# Substitutions in a minibinder against a winged helix-turn-helix protein

The target is a bacterial winged helix-turn-helix domain-containing protein.

Target sequence: MQYLEEYVYQKIWSELSDTDRNVLFALEGKEEMKIKDLRDKINMSSSLFSTYRDRLEKKGLIDTSKYGFIGLLLPRFSNFVEKQR

Starting binder sequence: MSELEREVAEILASAKNPTEAARRILEILFRAAEENTPFVISLPRDLFRFLAREVPGKDEKLYRMLSYYLELFIDFFEKREQ

Computed backbone of the complex, before any changes:
Amino acid sequence: MQYLEEYVYQKIWSELSDTDRNVLFALEGKEEMKIKDLRDKINMSSSLFSTYRDRLEKKGLIDTSKYGFIGLLLPRFSNFVEKQR
Amino acid sequence: MSELEREVAEILASAKNPTEAARRILEILFRAAEENTPFVISLPRDLFRFLAREVPGKDEKLYRMLSYYLELFIDFFEKREQ
């Protein structure tokens, strides 16, 4: 009985832009990654990153509670993201 | 008050930050839905009403995130309702 989790993640994924998805792919399933390292990996400006961080945080997809760090939040979402590659 | 509402209340009382609370609450909701669909059909609505009474003013970001997910849960269960 995994209809709800799959439905929710598929619905969220359908609302994401390519840039949103590239940010999530760049996290590589980590619960913690330095924001600087992530920005450098995807060559994103600070202002543009702040926009996408806010978008993803609003949907509950990332954890930024630790200053300067970012990671995936939701249960088993890293597995879902890898399937989308 | 349901057992689910009691678990959520305990999380809200014990969580150190809104991200931890959100993660724990969402995990419980996903598990509850996996265990019994008929039991869970009304749960998102009841939980939403409970959160609307208990969370406003504690953490607006947490409330908004939970509200978004609860609306998705309600949409899912309404499609399955007969």

All structures and binding effects described here are computed predictions, and none has been measured.

## Candidate 1

What does M65K, in the binder's fourth helix, do to predicted affinity?

Result: Predicted affinity decreases. M65 lies against target G60, whereas the lysine variant cannot be placed reliably. A positive charge may be unwelcome near target K58 and K59. The starting design remains the running best.

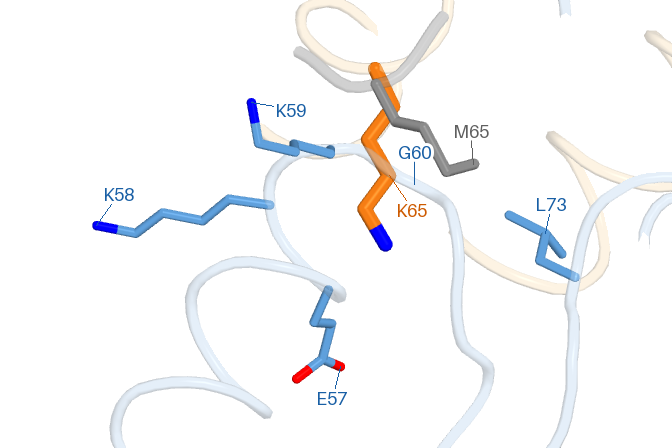
Binder M65K near target K58, K59 and G60, with the old side chain gray, the new one orange and target residues blue. Dashes in these pictures mark polar contacts in a single prediction; the text follows the consensus of the predictions, so the two can differ.

## Candidate 2

How does the binder fare with Y69R and F77Y, both in helix 4?

Result: It is predicted to bind worse, and its position is uncertain. Y69 contacts target V8, I12, K59 and L74 and hydrogen-bonds to the K59 backbone, while F77 meets target L4. Added charge or polarity may suit these largely nonpolar sites poorly, but neither substitution is tested alone. Both are dropped.

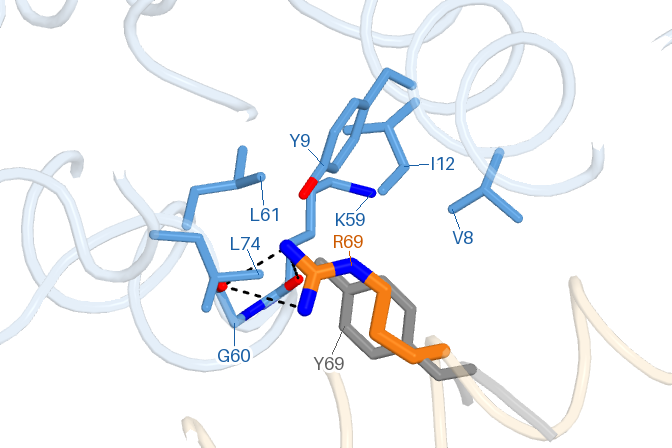
Binder Y69R near target V8, I12, K59 and L74.

## Candidate 3

What follows from F30V in binder helix 2?

Result: Predicted affinity is lower. The phenylalanine spans target L4, E5, V8 and Y9. Valine is probably too short to cover this helical surface, and no dependable binding arrangement emerges. F30 stays.

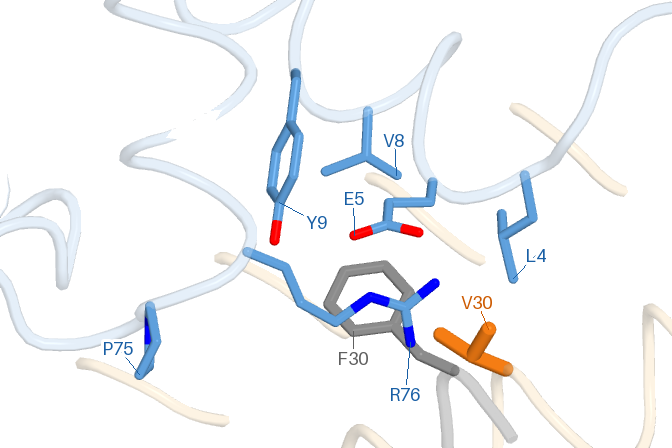
Binder F30V beside target L4, E5, V8 and Y9.

## Candidate 4

How do T19H and R23E in helix 2 combine with F73L in helix 4?

Result: Predicted affinity decreases, and the set is discarded. Originally, T19 touches target D63 and L73, R23 rests on that leucine and hydrogen-bonds to its backbone, and binder F73 meets target L4 and V8. Glutamate cannot donate arginine's hydrogen bond, but the variant's placement is unreliable and no single substitution can be blamed.

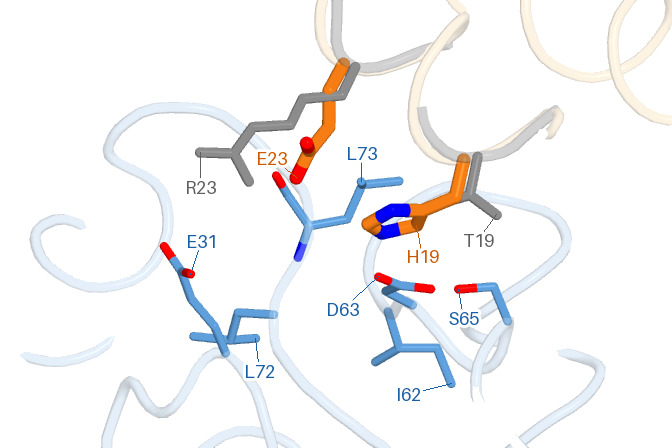
Binder T19H and R23E near target D63 and L73, with the variant overlaid on the earlier design's pose.

## Candidate 5

What happens with T37W in a binder loop, plus Y68N and F76I in helix 4?

Result: The candidate is predicted to bind worse, with no clear docking position. T37 has no lasting target contact. Y68 lies on target I12 and K59 and hydrogen-bonds to E15 and K59, while F76 covers target Y3, L4 and Y7. Losing these rings plausibly costs contact surface, though the effects are inseparable. None is kept.

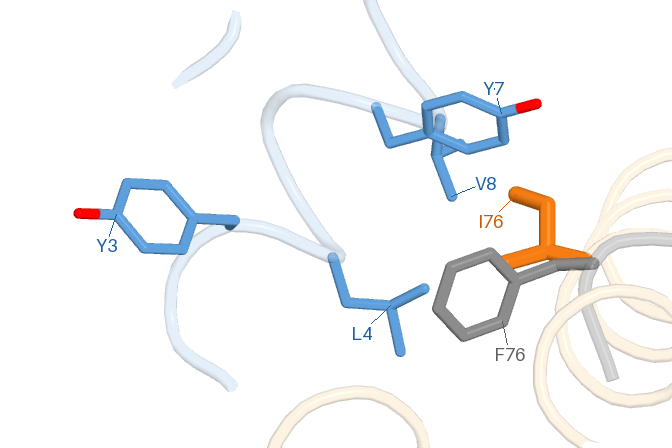
Binder F76I next to target Y3, L4 and Y7.

## Candidate 6

How does F73Q alone affect the binder?

Result: Predicted affinity is lower, and the complex is poorly defined. F73 sits against target L4 and V8, which offer no side-chain partner for glutamine's amide. This site probably prefers a nonpolar residue. The running best is unchanged.

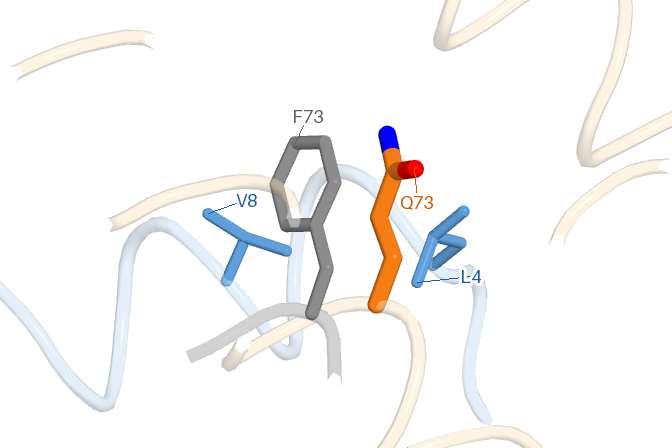
Binder F73Q facing target L4 and V8.

## Candidate 7

What comes of combining R64E, F73M and F76Y along helix 4?

Result: Predicted affinity increases, making this the running best. Where R64 has no steady contact, E64 grazes target K58, whose charge it complements. M73 keeps target L4 but loses V8, and Y76 preserves the contacts with target Y3, L4 and Y7. Binder N17 and R23 gain target S65 and P75 respectively, and binder E34 no longer sits near the like-charged target E5. The credit belongs to the set.

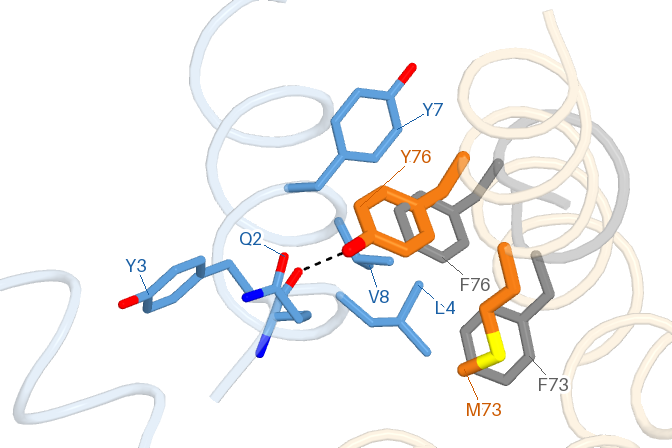
Binder F76Y and F73M beside target Y3, L4, Y7 and V8.

## Candidate 8

What is the effect of F30W?

Result: Predicted affinity decreases. Tryptophan retains phenylalanine's current contacts with target L4, E5, V8 and P75 and adds Y9. However, the new N17 and R23 contacts disappear, as does a salt bridge from binder E27 to target R76. The bulkier ring may displace helix 2, and F30 is retained.

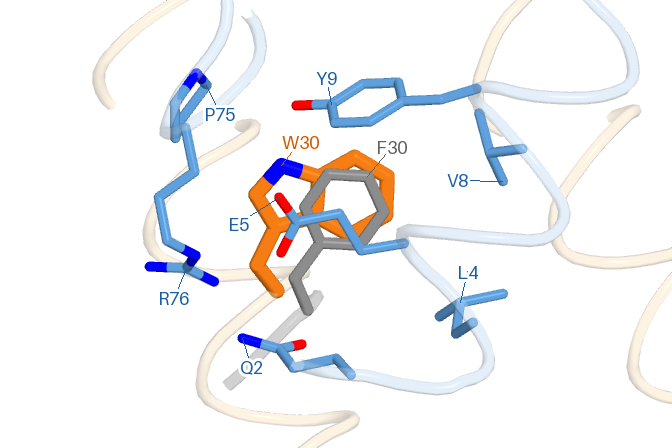
Binder F30W among target L4, E5, V8, Y9 and P75.

## Candidate 9

How does the running best respond to Y76I?

Result: Predicted affinity is far lower, and the binder's location becomes uncertain. Y76 lies against target Y3, L4 and Y7. Branched isoleucine probably cannot match a flat ring's reach across these residues, which also fits candidate 5. Tyrosine stays.

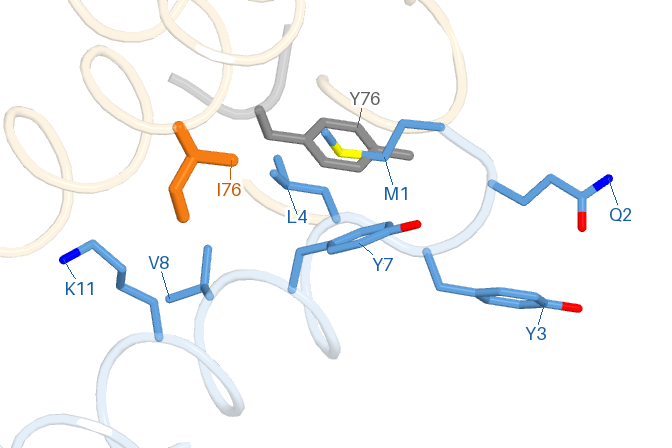
Binder Y76I near target Y3, L4 and Y7.

## Candidate 10

What does A22V do in helix 2?

Result: The binder is predicted to bind better and becomes the running best. Alanine has no steady target contact, while valine just reaches target L74, perhaps filling a little nonpolar space. Binder E34 gains a hydrogen bond to target Q2, although binder N17 loses target S65 and T19 loses target L73.

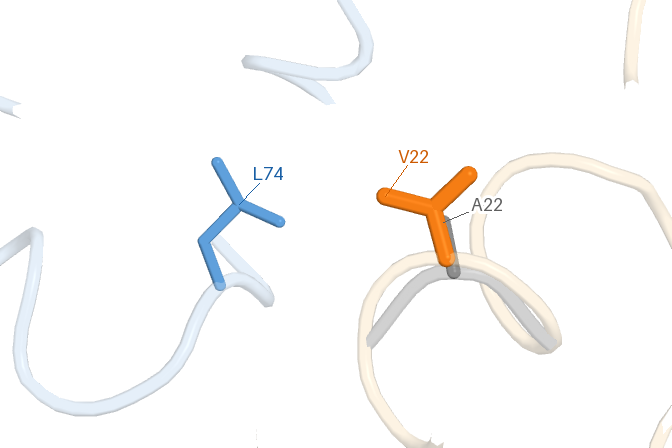
Binder A22V near target L74.

## Candidate 11

What happens when Y69L is made on this design?

Result: Predicted affinity decreases, so Y69 stays. Leucine only brushes target I12 and K59, giving up V8, L74 and the hydrogen bond to the K59 backbone. Binder T19 and L26 gain target L73 and L74 respectively, apparently too little compensation in this sequence context.

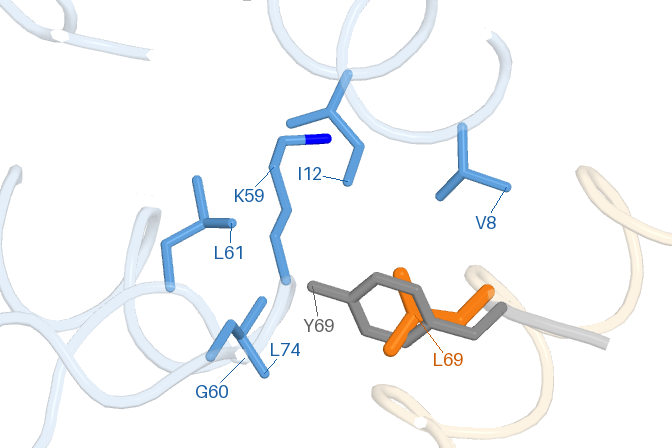
Binder Y69L near target V8, I12, K59 and L74.

## Candidate 12

How does T19S in helix 2 fare alongside F39G in a loop?

Result: Predicted affinity is higher, and both enter the running best. T19 rests on target D63, whereas the smaller serine lightly touches target G60, I62 and L73. Position 39 has no steady target contact either way. Binder Y76 gains a hydrogen bond to the target Q2 backbone as E34 loses Q2. The binder may settle differently, but either substitution could be responsible.

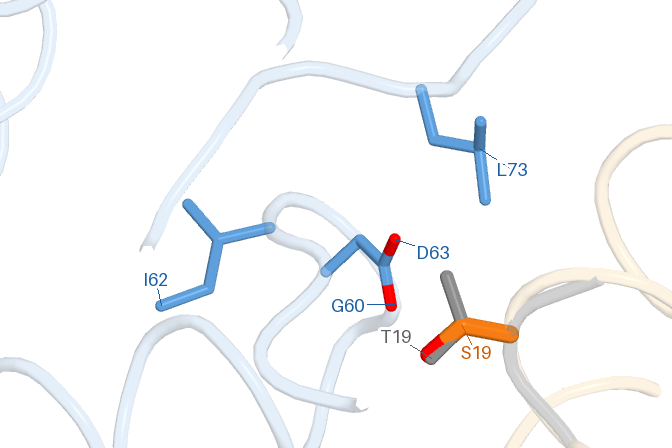
Binder T19S near target G60, I62, D63 and L73.

## Candidate 13

What does M65T change?

Result: Predicted affinity is about the same. Methionine's contacts with target K58 and G60 give way to a hydrogen bond from threonine to the K58 backbone. The trade seems even, and suggests that lysine's problem here is charge or shape more than polarity. M65 is kept.

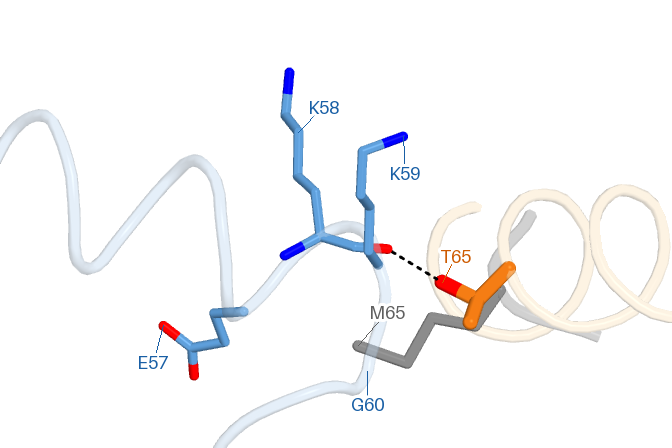
Binder M65T beside target K58 and G60.

## Candidate 14

What follows from L72I in helix 4?

Result: Predicted affinity is essentially unchanged. Both isomers touch target V8 and K11, with isoleucine exchanging I12 for Y7. Binder M73 gains target V8, and binder K79 is no longer near the like-charged target K11. Similar nonpolar bulk appears to serve equally well, and L72 stays.

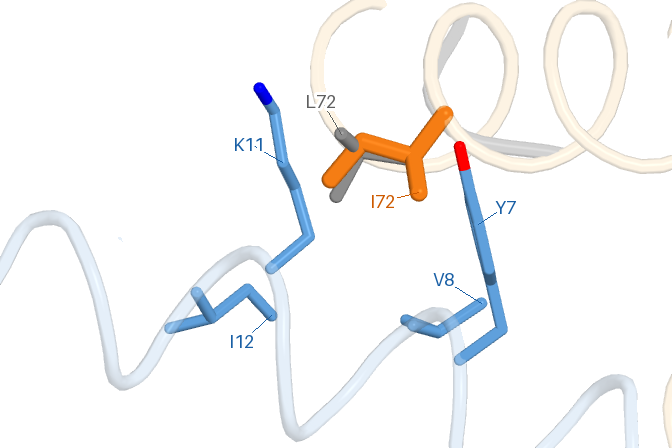
Binder L72I among target Y7, V8, K11 and I12.

## Candidate 15

What does Y69L do now that the binder carries S19 and G39?

Result: Predicted affinity increases greatly, giving a new running best. Leucine keeps target L74 but gives up V8, I12, K59 and the backbone hydrogen bond. Meanwhile, binder S19 hydrogen-bonds to target D63, S19 and V22 settle against target L73, and R23 loses target L74 and P75.

The smaller side chain may let helix 2 seat differently against the target's loop. Only T19S and F39G separate this design from candidate 11, so the benefit depends on one or both.

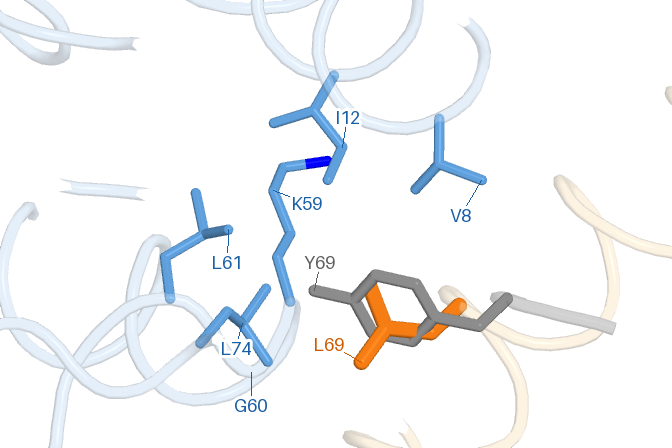
Binder Y69L with target V8, I12, K59 and L74.

## Candidate 16

How does L43R in helix 3 affect the design?

Result: It is predicted to bind worse, and L43 stays. Neither side chain steadily touches the target, yet binder L26 loses target L74 and binder L72 loses target K11. Direct contacts do not explain this, though arginine might disturb the binder's own packing.

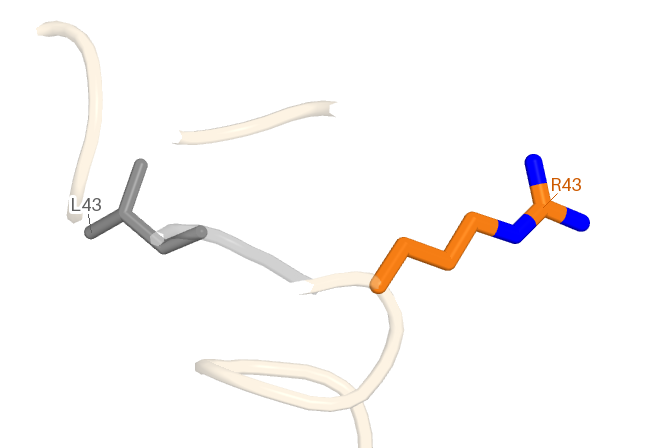
Binder L43R, with the old binder overlaid on the new pose and no target residue near enough to draw.

## Candidate 17

What happens with T37P in a loop, D46E in helix 3 and R80V in helix 4?

Result: Predicted affinity is lower, and the set is dropped. Positions 37 and 46 have no steady target contact before or after, and V80 loses arginine's faint touch on target Q2. Binder N17 and K79 gain packing against target S65 and Y7 respectively. These shifts leave the decrease unexplained.

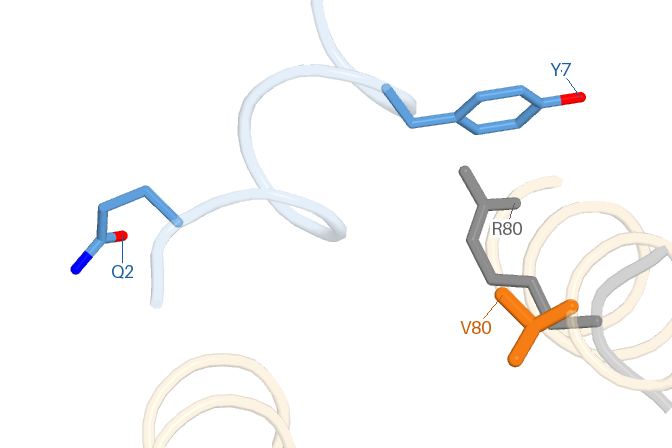
Binder R80V near target Q2 and Y7.

## Candidate 18

How does the binder fare with L72I and F77A together?

Result: Predicted affinity decreases, and neither is adopted. I72 keeps leucine's contacts with target V8, K11 and I12 and adds Y7, but A77 loses phenylalanine's contact with target L4. Because L72I is neutral in an earlier background, F77A is the likelier cause.

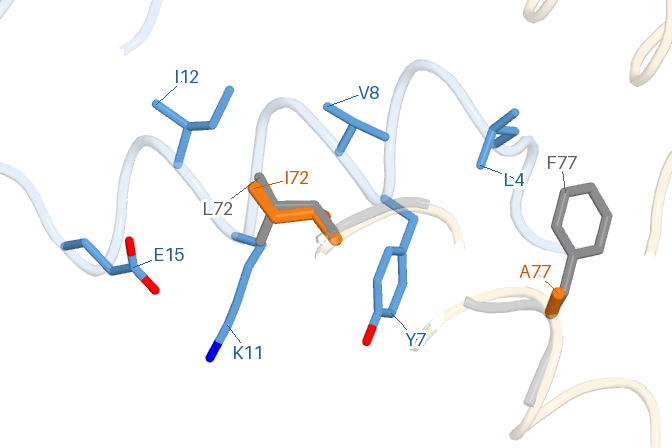
Binder L72I and F77A near target L4, Y7, V8, K11 and I12.

## Candidate 19

What does F77A do by itself?

Result: The binder is predicted to bind worse, so F77 stays. Alanine touches target M1 instead of L4. Binder A33 gains target M1 and N17 gains target S65, while L26 loses target L74. The ring's coverage of L4 seems to matter, consistent with candidate 18.

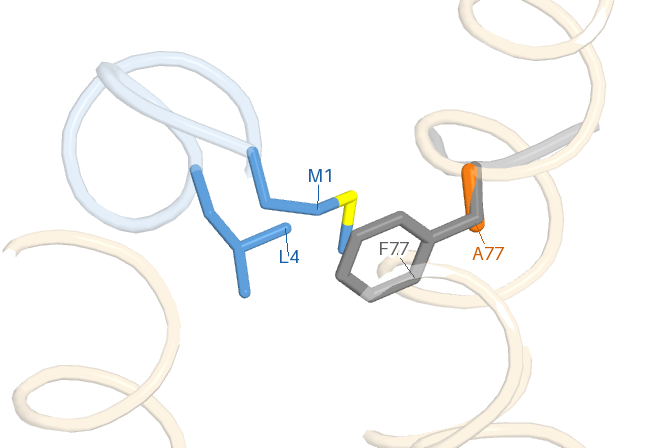
Binder F77A near target M1 and L4.

## What this target wants from a binder

The best design overall is candidate 15, which carries T19S, A22V, F39G, R64E, Y69L, F73M and F76Y. Its interface is modelled confidently, and its predicted affinity is far higher than that of the starting design.

Final binder sequence: MSELEREVAEILASAKNPSEAVRRILEILFRAAEENTPGVISLPRDLFRFLAREVPGKDEKLYEMLSYLLELMIDYFEKREQ

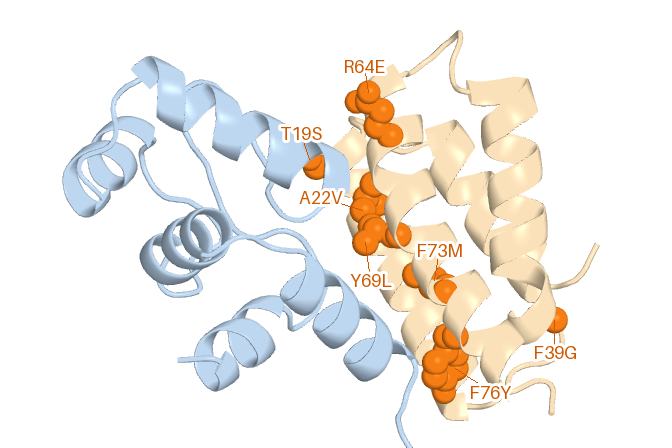
The final complex, with the target pale blue, the binder pale orange and side chains that differ from the start as orange spheres.

The predictions favor nonpolar coverage of the target's first helix, especially L4, V8 and I12. Binder F30, Y76 and F77 supply aromatic rings, supported by A33, Y68, L72 and M73. Position 30 favors phenylalanine over both valine and tryptophan, while position 72 tolerates leucine or isoleucine in the background where that swap is tested alone.

At the target's loop residues L73, L74 and P75, the predictions favor modest nonpolar side chains, supplied by binder V22, L26 and L69. Leucine at 69 is preferred to tyrosine only with S19 and G39 in place.

Polar contacts border these patches in the model. Binder S19 hydrogen-bonds to target D63, Y68 to target E15, Y76 to the target Q2 backbone, and D75 and K79 to target Y7. Binder E27 and K61 form salt bridges with target R76 and E57 respectively, though most of these polar contacts are not tested individually.

The predictions disfavor replacing the rings at binder positions 30, 76 and 77 with smaller aliphatic side chains. They also disfavor glutamine at 73, lysine at 65 and, even away from the interface, arginine at 43.